# Editing a nanobody against a Bacillota antibiotic biosynthesis monooxygenase

The starting design was a 124-residue nanobody that sat against helices and strands of an antibiotic biosynthesis monooxygenase from Bacillota. Every structure and effect described here was predicted, and none was measured.

Target sequence: MIKVVAKAKLKPGIAVEDYLVQARELVAETRKEEGCITYALHQDINDPSVVTMLEEWVDEEALNRHGQAEHVKRIVPGLKELRESSEINIYKEVE

Starting nanobody, numbered sequentially rather than by an antibody scheme: EVQLVESGGGLVQPGGSLRLSCAASGFTFSSYSMSWVRQAPGKGLEWIGRISSDGSTNYNPSLESLVTISRDNSKNTLYLQMNSLRAEDTATYYCARGGFYYPDFDVIAGIDVWGQGTTVTVSS

Backbone model:
């Protein structure tokens, strides 16, 4: 199982809803992918301009296929334009 | 000790072809996905592509027409074939265990072992 914490800080002056509209479609399509266990957008309770995707994938191959998916290629460029900064951490469980 | 050792780099003329090899040891090569990554002088890392343990491949779209990744599990060897080389292909080329590209955040992830790299220079 692979867990992903994909944090983004939105640019100053961006209405968070402009980001959320596009991100909801990404969420809906990604949840249909084989090997997607969890894919859910979250907002920081202290900073509304910080949004984080919390993800779980069955394995690394499922996450690799996700990166090649049509909906990722179509939607992600618009999301990237709205971010000021970003940070991603990808984890395997330690037993 | 897990090791990846690249070879086959060198000087090549524009339009030329080159095949790089990566000798793997210290692990069950056939069970791992493998990647090629390059770094041009003064630039960041650029993901070239990945080959899964079953032989399926995916590539950086900007390089897909120029490169082919293959593996020979009986020889514990990963290959990178490069064709129609250009000056901008001058870089250090790294063999890596694991690895995939996460385009949402432009990150190369999942690499736990790196080779030392082999240098390719494309110059007339």
């Amino acid at each position: 199982m692979i867990k992903v914490v994909a944090k983004a800080k939105l640019k100053p002056g961006i209405a968070v809803e402009d980001y959320l509209v596009q991100a909801r479609e990404l969420v809906a399509e990604t949840r249909k992918e084989e090997g997607c266990i969890t894919y859910a957008l979250h907002q920081d309770i202290n900073d509304p301009s910080v949004v984080t995707m919390l993800e779980e994938w069955v394995d690394e191959e499922a996450l690799n296929r996700h990166g090649q998916a049509e909906h990722v290629k179509r939607i992600v460029p618009g999301l990237k334009e709205l971010r000021e900064s970003s940070e991603i951490n990808i984890y395997k469980e330690v037993e | 000790e897990v090791q990846l050792v690249e070879s086959g780099g060198g000087l090549v003329q524009p339009g030329g072809s080159l095949r790089l090899s990566c000798a793997a040891s210290g692990f069950t090569f056939s069970s791992y996905s493998m990647s090629w990554v390059r770094q041009a002088p003064g630039k960041g890392l650029e993901w070239i592509g990945r080959i899964s343990s079953d032989g399926s491949t995916n590539y950086n779209p900007s390089l897909e027409s120029l490169v082919t990744i293959s593996r020979d599990n009986s020889k514990n060897t990963l290959y990178l074939q490069m064709n129609s080389l250009r000056a901008e292909d001058t870089a250090t080329y790294y063999c890596a265990r694991g690895g995939f590209y996460y385009p949402d955040f432009d990150v190369i992830a999942g690499i736990d072992v790196w080779g030392q790299g082999t240098t390719v220079t494309v110059s007339s």

In the binder's CDR2, R50, S52 and N58 met a stretch of the target carrying E61, N64 and Q68. CDR3 supplied the rest of the interface. Its aromatic F100, Y102 and F105 lay against target residues including L63, I88 and I90, while its acidic D104 and D106 paired with target R83 and K80.

Each variant was built on the working design, meaning the best so far, and compared with it.

## The middle and far end of CDR3

The first variant, D104Y, was predicted to bind much more weakly. The aspartate had touched target V76 and held target R83 through a salt bridge and a backbone hydrogen bond. With tyrosine, the nanobody could not be placed reliably, perhaps because a bulky, neutral ring cannot replace that charge pairing.

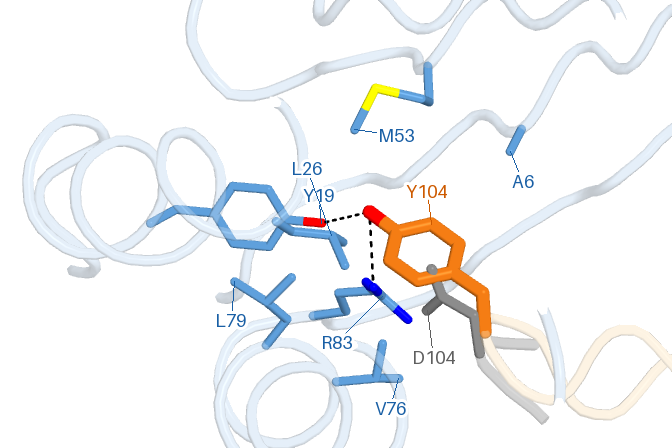
D104Y near target M53, V76 and R83, with the old side chain gray, the new one orange and target residues blue. In every panel, a dashed line is a polar contact in that particular model; a bond that most other predictions lack is treated as absent in the text.

G110Y, later in CDR3, gave a variant predicted to bind more weakly. Glycine had only grazed target E60, and tyrosine yielded no dependable pose. The loop may need glycine's small size or backbone freedom here.

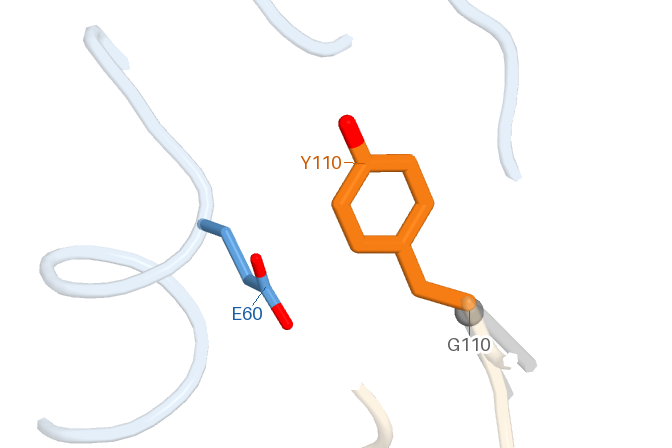
G110Y beside target E60.

## The CDR2 contact patch

With R50S, the nanobody was predicted to bind more weakly. Arginine had formed a salt bridge with target E61 and rested against target N64, whereas serine made no lasting contact. It was probably too short to bridge the gap, and it offered no opposing charge.

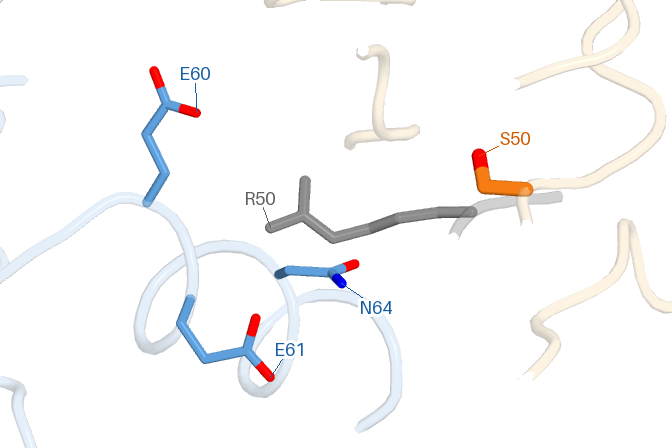
R50S with target E60, E61 and N64.

## The phenylalanines of CDR3

The F105A variant was predicted to bind more weakly. The ring had lain among target A6, R83, S86, E87 and I88, mostly strand residues. Alanine left the pose uncertain, plausibly because a methyl group covers so little of that surface.

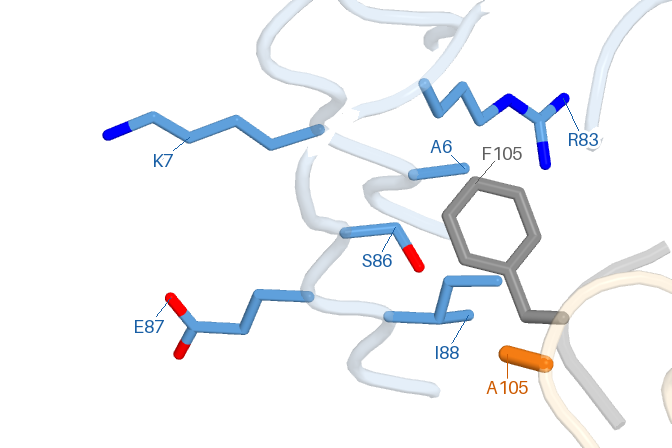
F105A among target A6, R83, S86 and I88.

F100T also led to weaker predicted binding. Phenylalanine had spanned target E60, L63, N64 and I90. No trustworthy pose emerged with threonine, whose short, branched side chain may lack the necessary reach.

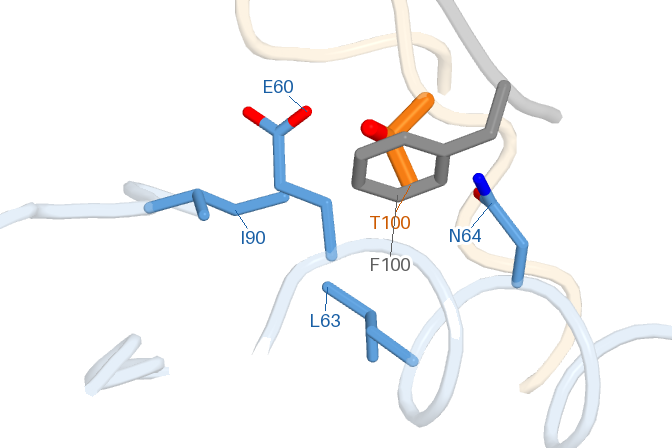
F100T with target E60, L63, N64 and I90.

At the same position, F100L was predicted to bind more weakly. Leucine kept target E60 and L63 but lost N64 and I90. Elsewhere, binder P61 gained packing against target K73, and binder Y102 against target V4 and E55. These additions apparently did not compensate, suggesting that hydrophobicity alone was not enough at position 100.

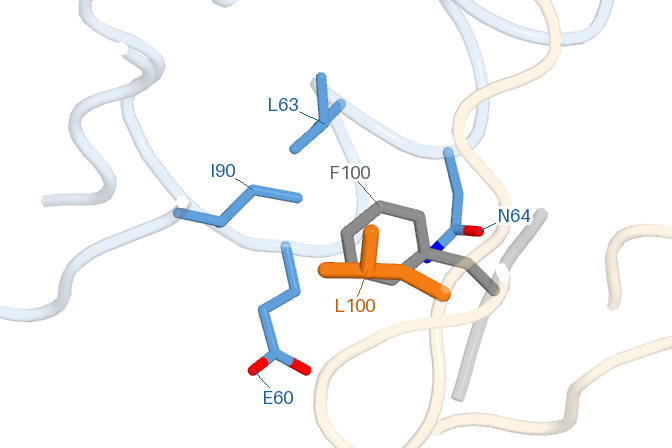
F100L with target E60, L63, N64 and I90.

## The flanks of CDR3, and CDR1

The variant carrying I108P was predicted to bind more weakly. Isoleucine had no persistent target contact, so lost contacts do not explain the result. Proline, which gave no reliable pose, restricts the backbone and may have distorted CDR3.

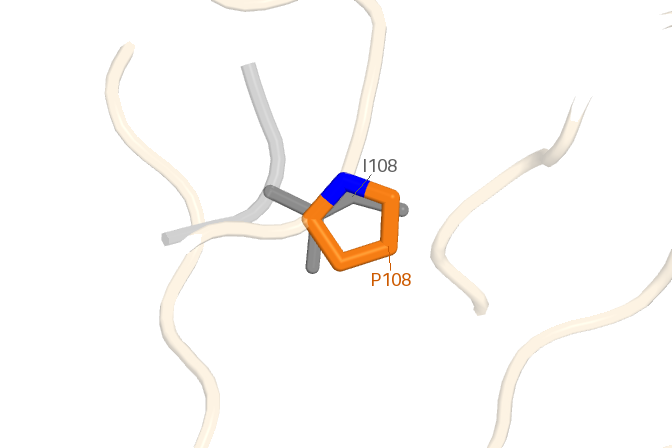
I108P, with no target residue close enough to be drawn.

G99K made predicted binding much weaker. This glycine also lacked a steady partner on the target, and the lysine variant could not be positioned with confidence. A long, charged side chain may have crowded the base of the loop.

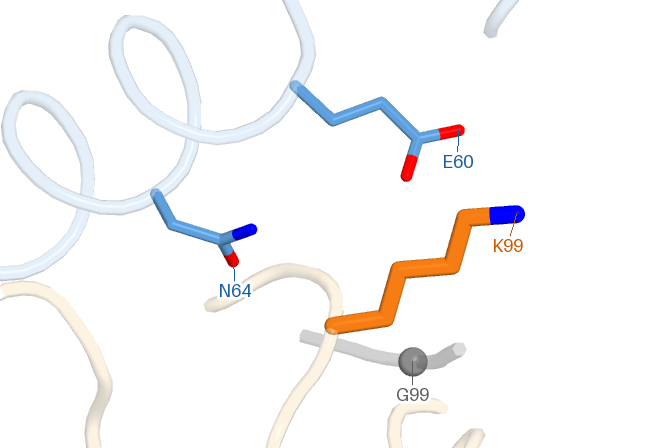
G99K near target E60 and N64.

With G110F, the nanobody was predicted to bind much more weakly. Glycine's light touch on target E60 gave way to an uncertain pose. Since both phenylalanine and tyrosine did poorly here, limited room or a need for flexibility seemed the likely cause.

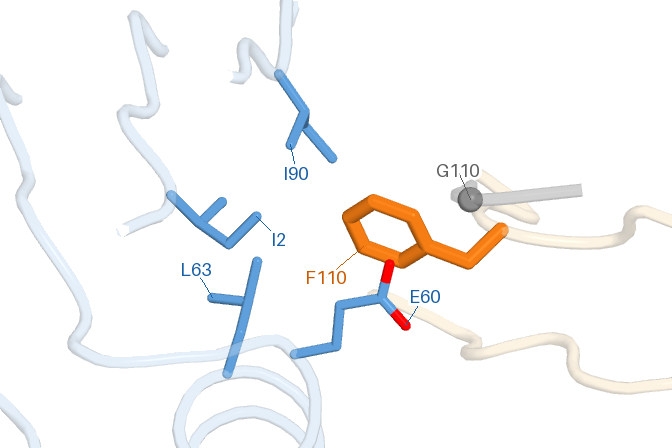
G110F with target I2, E60, L63 and I90.

In CDR1, S33K produced a variant predicted to bind more weakly. Serine had just brushed target E61. Lysine might seem a natural partner for that acid, but no dependable pose supported such a pairing. A nearby opposite charge helps only if the side chain also fits.

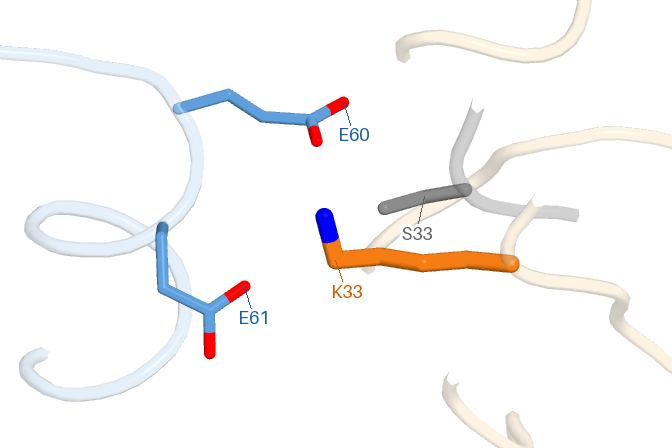
S33K beside target E60 and E61.

## The target-facing stretch of CDR3

The D104K variant was predicted to bind much more weakly. The edit replaced the salt-bridge partner of target R83 with a like charge, and the complex could not be modelled confidently. Together with D104Y, this suggested a need for negative charge, compact size or both.

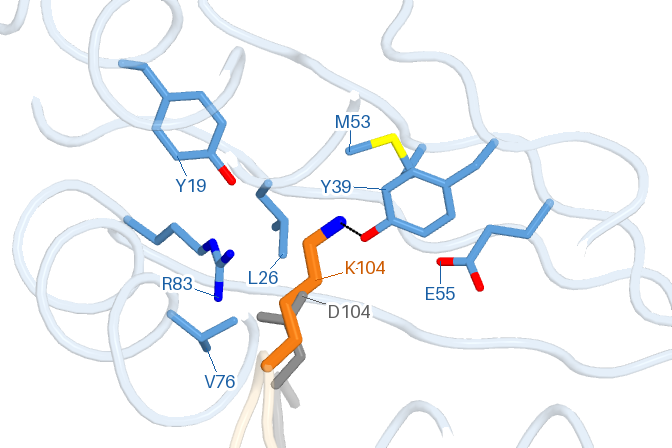
D104K among target Y39, E55, V76 and R83.

The F100Y variant was predicted to bind more tightly. Tyrosine kept the packing on target L63 and I90 but not on E60 and N64, and the nanobody shifted. Binder Y102 gained contacts with target V4 and A6, and binder P61 with target Q68. Meanwhile, binder R50 lost its salt bridge to target E61 and its contact with N64, and binder S52 lost its hydrogen bond to E61.

One added hydroxyl thus rearranged contacts well beyond its own position, possibly seating CDR3 better against the strands. F100Y was carried forward into the working design.

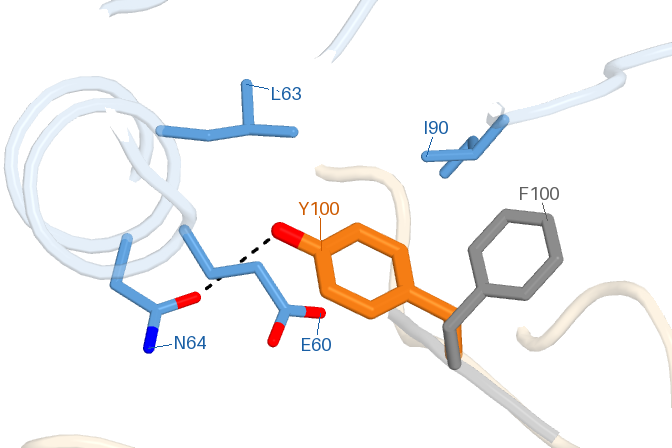
F100Y with target E60, L63, N64 and I90, the old binder laid onto the new pose.

## The edge of CDR2

Y59Q left predicted binding about the same and was not kept. Both tyrosine and glutamine only skimmed target N64, so this side chain probably contributed little.

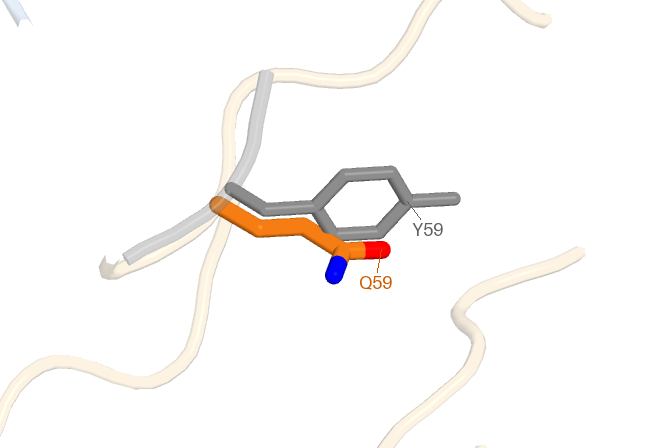
Y59Q, shown without target residues because none is near enough to draw.

## CDR3 against the helices and strands

With D106E, the nanobody was predicted to bind much more weakly. Aspartate had rested on target K80 and formed a salt bridge with it, while glutamate gave no credible pose. The charge was unchanged, so the extra methylene probably upset the local geometry.

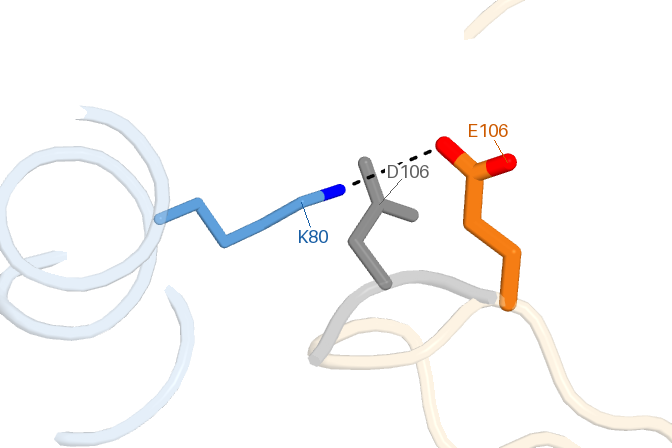
D106E beside target K80.

Y100Q gave a variant predicted to bind more tightly. Glutamine gave up tyrosine's contact with target L63, kept I90 and added a hydrogen bond to target N64. Its methylenes can pack against a nonpolar neighbour while its amide pairs with another amide.

Reach combined with a polar tip would account for the whole series: tyrosine and glutamine have both, phenylalanine and leucine lack the polar tip, and threonine is short. Q100 replaced Y100 in the working design.

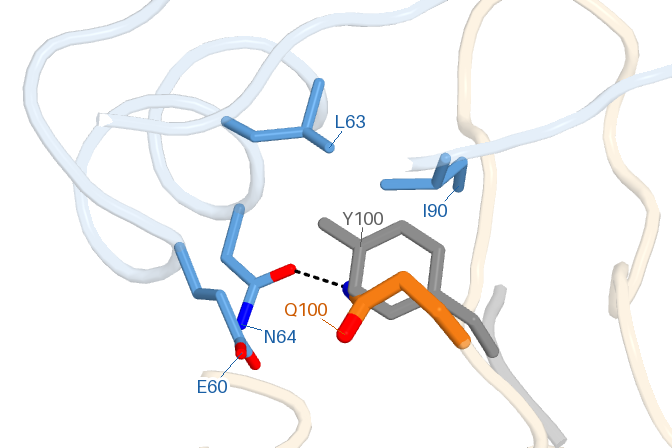
Y100Q with target E60, L63, N64 and I90.

The Y102N variant was predicted to bind much more weakly. Tyrosine had nestled against target V4, A6, E55, L63 and I88 and hydrogen-bonded to E55, whereas asparagine retained only I88. Nearby, binder P103 gained contact with target H66, and binder D104 traded packing on target H66 for Y39. A small amide apparently could not fill the largely nonpolar space left by the ring.

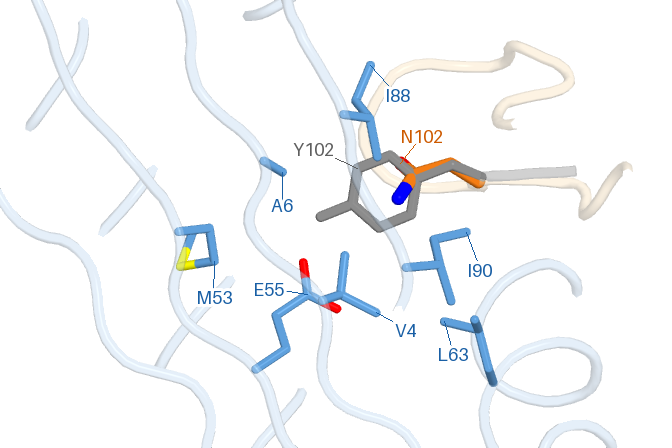
Y102N among target V4, A6, E55, L63 and I88.

## The whole interface

The best design differed from the start by one net edit, F100Q, reached through tyrosine. It was predicted to bind much more tightly than the starting nanobody, with moderate confidence in the modelled interface.

Final sequence: EVQLVESGGGLVQPGGSLRLSCAASGFTFSSYSMSWVRQAPGKGLEWIGRISSDGSTNYNPSLESLVTISRDNSKNTLYLQMNSLRAEDTATYYCARGGQYYPDFDVIAGIDVWGQGTTVTVSS

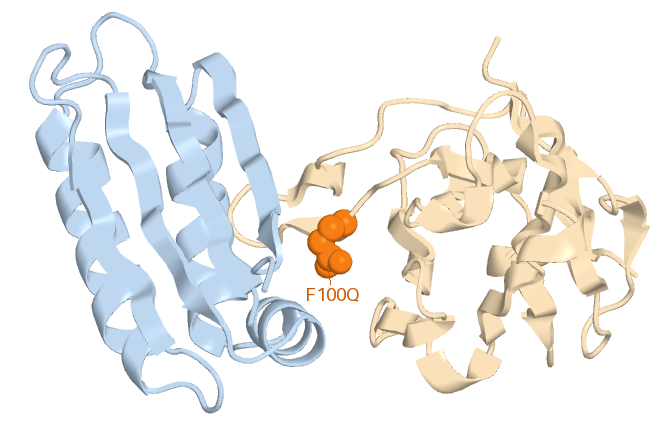
The final complex, with the target pale blue, the binder pale orange and the F100Q side chain as orange spheres.

The predictions favor an interface carried by CDR3. At binder position 100, they favor a side chain long enough to reach target I90 and polar at its tip, with glutamine, which hydrogen-bonded to target N64, the best of those tried. They also favor keeping the rings of binder Y102, which joined nonpolar packing to a hydrogen bond with target E55, and F105, which covered the target's strands around A6 and I88.

Aspartate is the favored residue at binder positions 104 and 106. In the final model, D106 paired with target K80. D104 hydrogen-bonded to target Y39 and H66 and kept a backbone hydrogen bond with R83, although it lacked its original salt bridge and lay near the like charge of target E55.

Outside CDR3, the predictions favor keeping binder R50, which ended up paired with target E60. Binder W47, N58, P61 and the backbone at position 59 gathered around target N64, though of these only position 59 was edited.

The predictions argue against shrinking the rings at binder positions 102 and 105, putting tyrosine or lysine at 104, or lengthening the acid at 106. They also discourage lysine at 33 or 99, proline at 108 and aromatic rings at 110, all positions that scarcely met the target yet did not tolerate those edits.